Mutations in a minibinder designed against bacterial RatA

Target, ribosome association toxin RatA: MRFTITDELPHPLDLVFSTHRDKLEELVEYLPNVESAKTVKREEDGPVVRLENHWVGATSDVPGVVRPWIKAEMLSWIDYAEWDASTHTCRWRLELGVLPGAITAKGETKFREEDGETIADMVGEFVVHPERLPGVPTFVAKKAAPALEKFIVGLISPNLRKSNAAVVEYIDDNL

Starting binder, 63 residues: SSSSSSSSDDDEDEEEETQFKFFLVLIIAEKRGIESPEDILSLFREVLERKMSPAELVELIFA

Co-folded model of the target and the binder:
């Protein structure tokens, strides 16, 4: 399933870009659906910065009756992000803790300036690979896969929009 | 009757059945036009609380 998100941020391009790239741990307090996020690896190659970010989602959105079936790793994911300052582009790929190996999650966010403000254009793709879904007949997996893609995008998309809002709030509060 | 009783064996069977039920709930939700993740999880919660079997869920798909 392919999706697009476009947001406007009332701040200069370089400030928005560098805040997204460098201030992950500080941004967590502005992200209500996130329990924690940490940059565990940073590599710099000229204008390109490659990050490995470890995220844990908040359990508050998990209904109590299903909570016993939710393992902690299912609420976690790893974000591999490549931030290229020369093009103001982030290419990202996720490894989800839920259904590990069964979901391809990747995308690109392009930042541009318009009238002194920043426009963030995200294009993402979440693909469920039904042949990699354990514990179900292939027929069921293939039939459920499109609905599972919509479900995953629906869970993640509001948080992706909130990342841009968190950057704005962080800049407003700290700069 | 395996009493291998490795917690992982028993846990794995319950996890697989619970996951199977969730995939069946996703199919039911799609058929009913239920799209929000919150409503899908509420449906799944109801299935678990009522201890519905995979066979009962399959019947709802084809009803």
């Amino acid at each position: 399933m392919r999706f697009t998100i476009t947001d406007e941020l009332p701040h200069p391009l370089d400030l928005v870009f560098s805040t997204h790239r460098d201030k992950l741990e500080e941004l967590v307090e502005y992200l209500p659906n996130v329990e924690s996020a940490k940059t565990v690896k940073r590599e710099e190659d000229g204008p390109v910065v490659r990050l490995e970010n470890h995220w844990v989602g908040a359990t508050s959105d998990v209904p109590g009756v299903v909570r016993p079936w939710i393992k902690a790793e299912m609420l976690s994911w790893i974000d591999y992000a490549e931030w290229d300052a020369s093009t103001h582009t982030c290419r990202w790929r996720l490894e989800l803790g839920v259904l590990p190996g069964a979901i391809t999650a990747k995308g690109e966010t392009k930042f541009r300036e318009e009238d002194g403000e920043t426009i963030a254009d995200m294009v993402g793709e979440f693909v469920v690979h039904p042949e990699r879904l354990p514990g179900v007949p292939t027929f069921v997996a293939k039939k459920a896969a499109p609905a599972l893609e919509k479900f995953i995008v629906g869970l993640i998309s509001p948080n992706l929009r909130k990342s841009n809002a968190a950057v704005v709030e962080y800049i407003d509060d700290n700069l | 009757s395996s009493s291998s009783s490795s917690s992982s064996d028993d846990d794995e069977d319950e996890e697989e059945e619970t996951q199977f039920k969730f995939f069946l709930v996703l199919i039911i939700a799609e058929k009913r036009g239920i799209e929000s993740p919150e409503d899908i999880l509420s449906l799944f919660r109801e299935v678990l609380e009522r201890k519905m079997s995979p066979a009962e869920l399959v019947e709802l798909i084809f009803a």

The site was largely hydrophobic. The binder's first helix lay along target residues P134 to F151 and reached W69 and K71, while its second helix met V65, V66, F151 and L155. All structures and effects on binding are computed estimates, not measurements. Mutations refer to the binder, and each variant was compared with the best design so far, termed the baseline.

The first variant was E15S/E16Q. In the first helix, E15 formed a salt bridge with target K71, and E16 grazed G135. The model suggested higher affinity, and the variant became the baseline. S15 only brushed W69, and Q16 stayed near G135. The salt bridge appeared dispensable, and shedding charge from this acidic stretch may have helped.

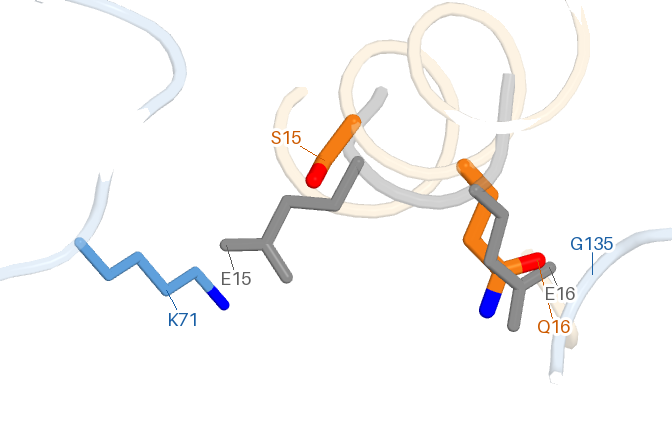
E15S/E16Q beside target K71 and G135, with old side chains gray, new ones orange and target residues blue. The close-ups each come from a single predicted structure, whose polar contacts are dashed; the text counts only contacts that most of the models share.

E14K/L26M/E30R altered a glutamate grazing target W69, a leucine resting against A147, L148 and F151, and a glutamate paired with K150. With these mutations, predicted affinity fell sharply. No reliable binding mode emerged, so any explanation is tentative, but arginine may have repelled K150 while methionine disturbed the hydrophobic contact.

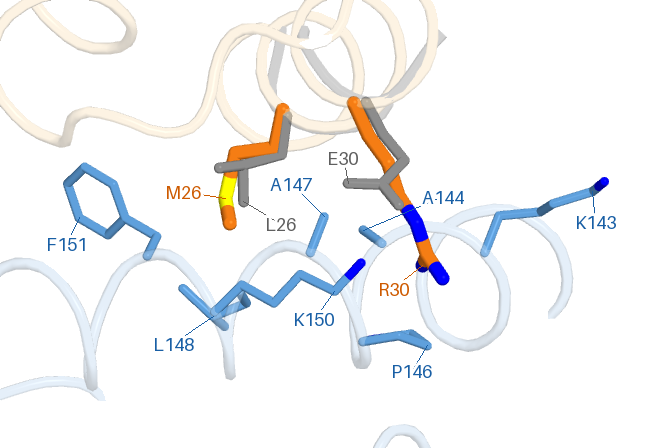
L26M/E30R overlaid on the baseline pose, near target A147, L148, K150 and F151.

In S15R/Q19L/E35D, the outgoing serine brushed target W69, the glutamine hydrogen-bonded to the P134 backbone, and the loop glutamate had no lasting partner. The modelled effect was a rise in affinity, and all three mutations were retained. R15 hydrogen-bonded to the W69 backbone and lay against K71 despite their like charges. L19 rested on P134, and D35 just reached K150. A nonpolar side chain plausibly suited the proline ring, although the contributions were not separated.

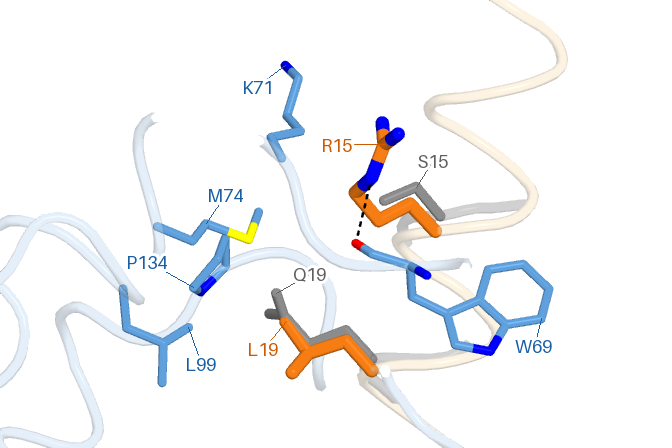
S15R/Q19L with target W69, K71, M74, L99 and P134.

S2I/F23L changed a serine in the free N-terminal tail and a phenylalanine contacting target L133, V136, A144 and L148. This sequence was predicted to bind more tightly and became the baseline. I2 stayed clear of the target. L23 kept V136 and A144, while Q16 gained P134 and L19 gained V136. The smaller side chain may have let the helix settle closer, though S2I could have contributed indirectly.

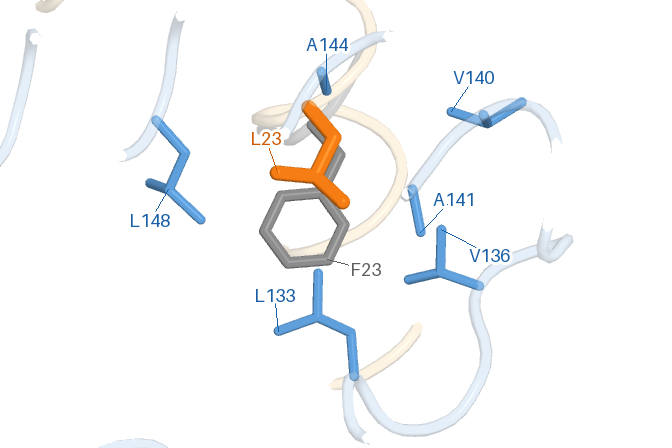
F23L among target L133, V136, V140, A141, A144 and L148.

F20L/P37V/F44I spanned both helices. F20 covered target V136, P137 and V140, P37 met F151, G154 and L155, and F44 lay against V65 and V66. The model suggested lower affinity. V37 kept the proline's partners, but L20 retained only V140, I44 traded V65 for W69, and R15 lost its hydrogen bond. Replacing the aromatic rings may have left the target surface less well covered.

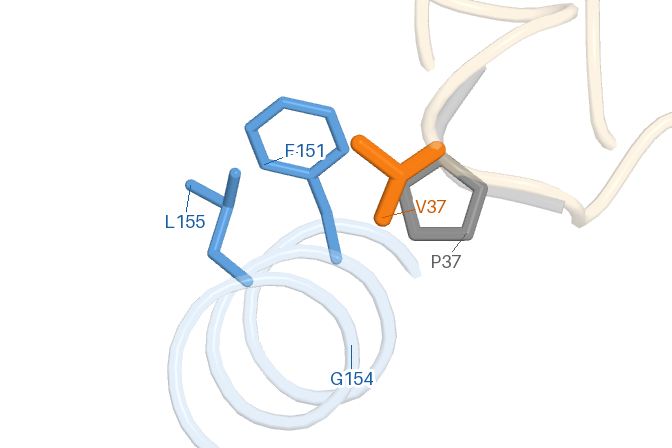
P37V against target F151, G154 and L155.

S53T/E56D involved a loop residue and a third-helix residue, neither in regular contact with the target. With both introduced, computed affinity held about steady, and the baseline was kept. The replacements also stayed off the interface, as expected for conservative changes far from the site.

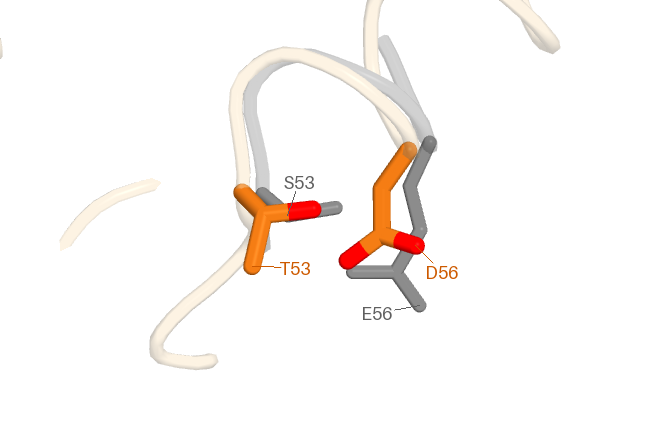
S53T/E56D, with no target residue near enough to be drawn.

E14R/F20R placed arginines where the glutamate grazed target W69 and the phenylalanine covered V136, P137 and V140. Modelled affinity was essentially unchanged, and neither was adopted. R14 remained marginal. R20 lost V140 but lay along G135, V136 and P137 and hydrogen-bonded to the G135 backbone. Its long side chain and polar tip may together have compensated for the ring.

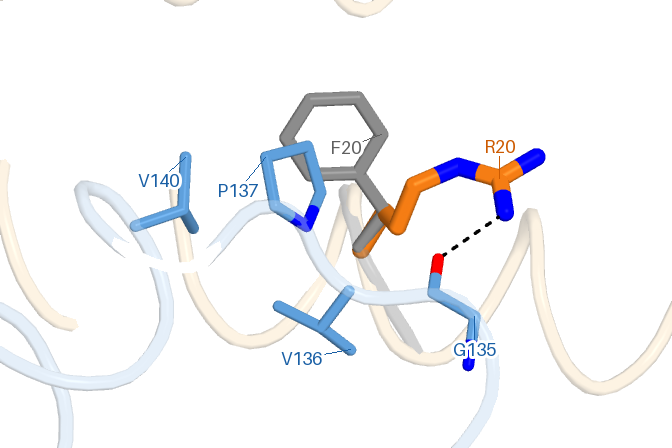
F20R beside target G135, V136, P137 and V140.

E14D/L26M shortened the glutamate near target W69 and replaced the leucine against A147, L148 and F151. The sequence was predicted to bind more loosely. Both new residues kept the same partners, so contacts did not explain the loss. Flexible methionine may have fitted less snugly than leucine, or aspartate may have weakened the helix.

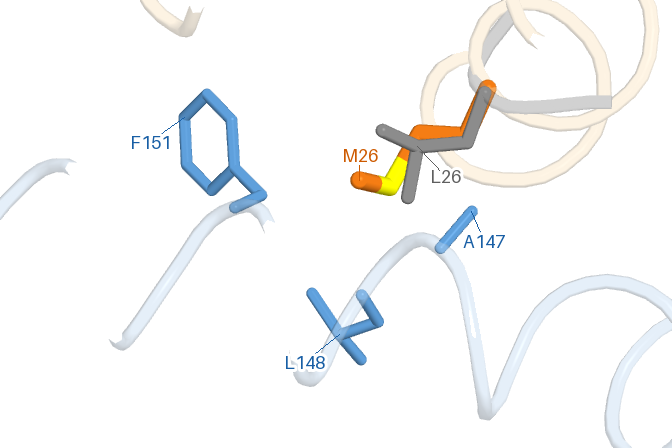
L26M against target A147, L148 and F151.

S4P/E14R combined a change in the unengaged tail with another at the glutamate bordering target W69. The model left affinity about where it was, and the baseline stood. P4 made no lasting contact, and R14 again only skimmed W69. Charge at position 14 therefore seemed to matter little.

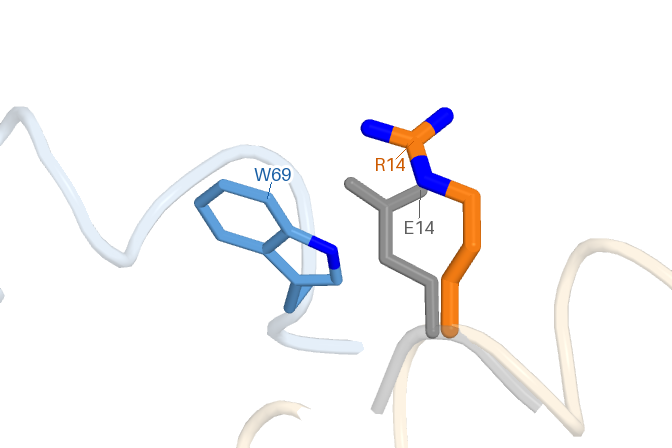
E14R near target W69.

F22N/L26N put amides at two first-helix positions that both met target F151, with L26 also reaching A147 and L148. Predicted affinity dropped steeply. The binder took up a different pose, in which N22 had no stable partner and N26 met only F151. Short polar side chains were probably poor substitutes on this nonpolar surface.

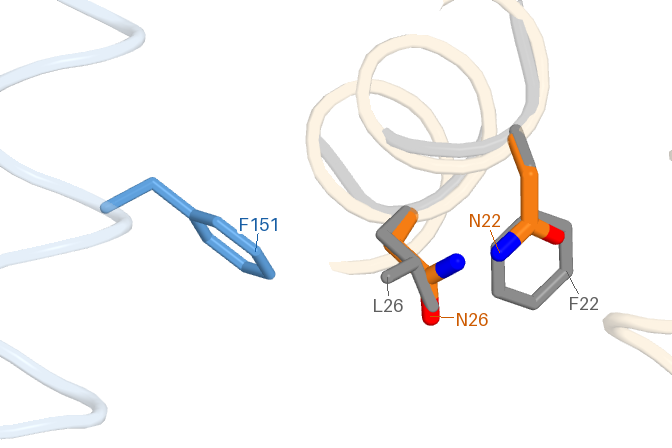
F22N/L26N near target F151, with the two binders superposed.

L41K/F44W altered the second helix, where L41 touched target P63, V65 and F151, and F44 touched V65 and V66. The computed effect was lower affinity. K41 kept only F151, W44 scarcely reached V66, and binder R45 lost V65. The charged lysine and bulkier tryptophan both appeared ill suited to this valine patch, though neither was tested alone.

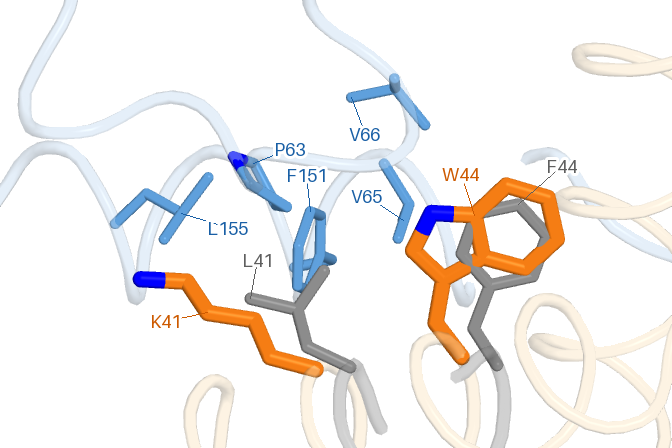
L41K/F44W with target P63, V65, V66, F151 and L155.

L19A/L26M replaced the leucine on target P134 and V136 and the leucine on A147, L148 and F151. The sequence was predicted to bind far more loosely. The pose shifted, A19 lost contact, M26 lost L148, and the R15 hydrogen bond and Q16 contacts disappeared. Since L26M had cost less when paired with E14D, L19 probably helped anchor this end of the helix.

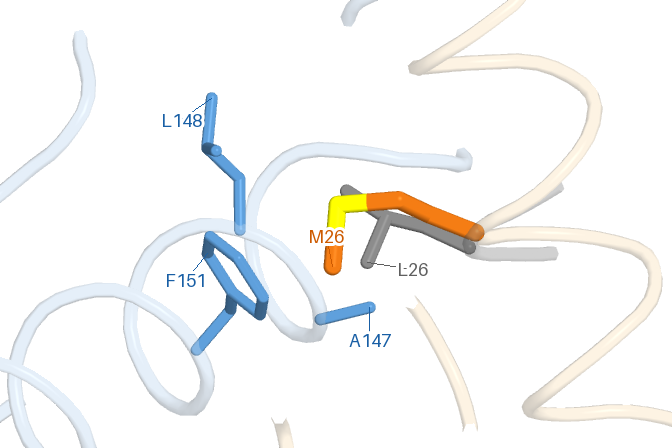
L26M beside target A147, L148 and F151.

L26A/P37K trimmed that same leucine on target A147, L148 and F151 and replaced the proline adjoining F151, G154 and L155. The model suggested much lower affinity. The binder docked differently, with A26 touching only F151 and K37 lying loosely by D61 and P63. Losing nonpolar contact on both helices probably undermined the grip around F151.

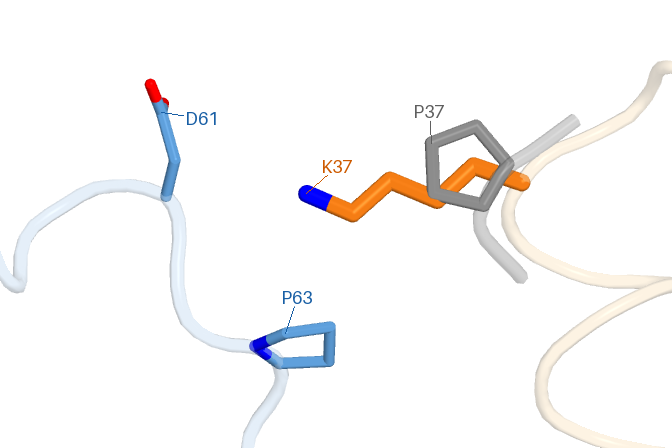
P37K near target D61 and P63, with the two binders superposed.

L24V/P37Y shortened the leucine on target V140 and enlarged the proline by F151, G154 and L155. With these mutations, predicted affinity fell. V24 hardly reached V140, Y37 lost G154, and a salt bridge to K150 passed from binder D35 to E30. Valine may have been too short, and tyrosine too large to sit near the glycine.

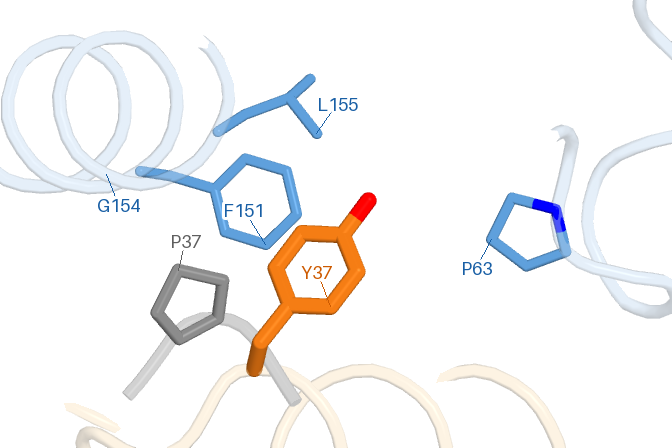
P37Y with target P63, F151, G154 and L155.

I2F/Q16I/I40Y changed the free tail, the glutamine against target P134 and G135, and the second-helix isoleucine on F151. The modelled result was a large loss of affinity. F2 remained unengaged, I16 kept only G135, and Y40 still met F151, but L26 lost F151 and E30 replaced D35 at K150. The tyrosine may have crowded L26 away from the target's ring, although the other mutations could share responsibility.

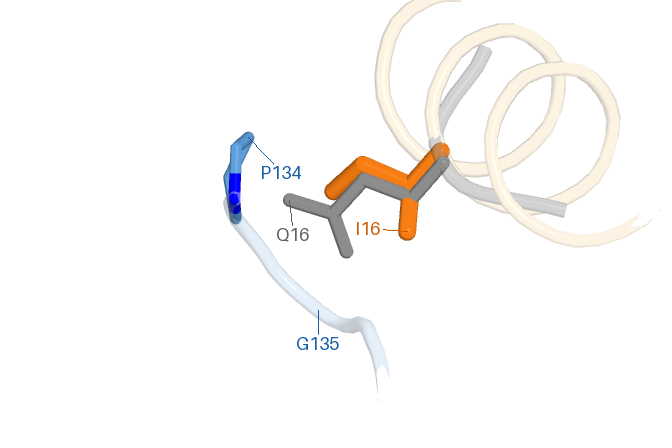
Q16I beside target P134 and G135.

L26Y/E30Y introduced tyrosines at the leucine against target A147, L148 and F151 and at the glutamate, which in this baseline only grazed A147. The sequence was predicted to bind much more loosely. No dependable pose was obtained, leaving the cause uncertain, but the rings may have been too bulky between the facing helices.

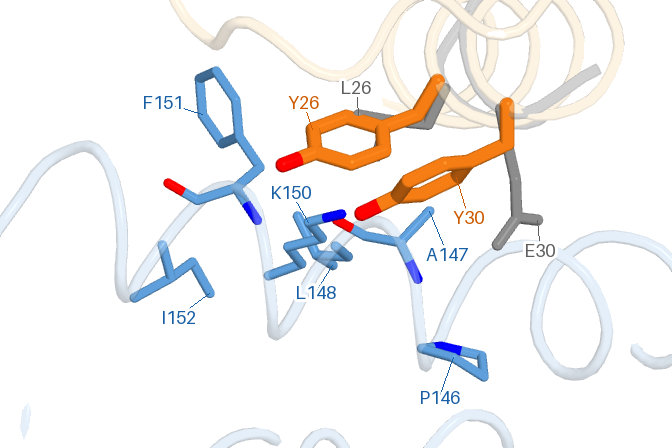
L26Y/E30Y overlaid on the baseline pose, near target A147, L148, K150 and F151.

The best design overall was the baseline established by S2I/F23L, which differed from the start by S2I/E15R/E16Q/Q19L/F23L/E35D. It was predicted to bind far better than the starting binder, with a confidently modelled interface.

Final binder: SISSSSSSDDDEDERQETLFKFLLVLIIAEKRGIDSPEDILSLFREVLERKMSPAELVELIFA

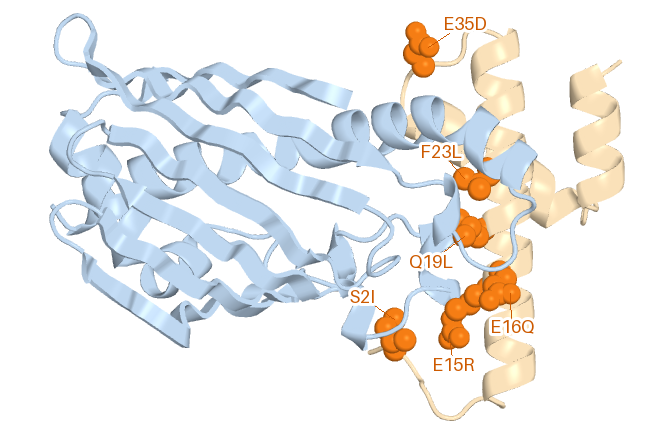
The final complex, with the target pale blue, the binder pale orange and side chains differing from the start as orange spheres.

For this target, the predictions favored closely fitting nonpolar side chains, with the caveat that mutations were always tested in groups. Binder F22, L26, P37, I40 and L41 surrounded target F151, and every variant altering any of them lost predicted affinity. Leucines at 19, 23 and 24 suited the surface formed by target P134, V136, V140 and A144, and phenylalanine at 44 suited V65 and V66. At the rim, the preferred design used R15 to reach the target's W69 backbone, Q16 against P134 and G135, and D35 to pair with K150. Position 20 accepted phenylalanine or arginine, while positions 4, 53 and 56 tolerated the changes tried. The predictions argued against charged, polar or bulkier residues around target F151, and against shortening the binder's leucines at 19, 24 and 26.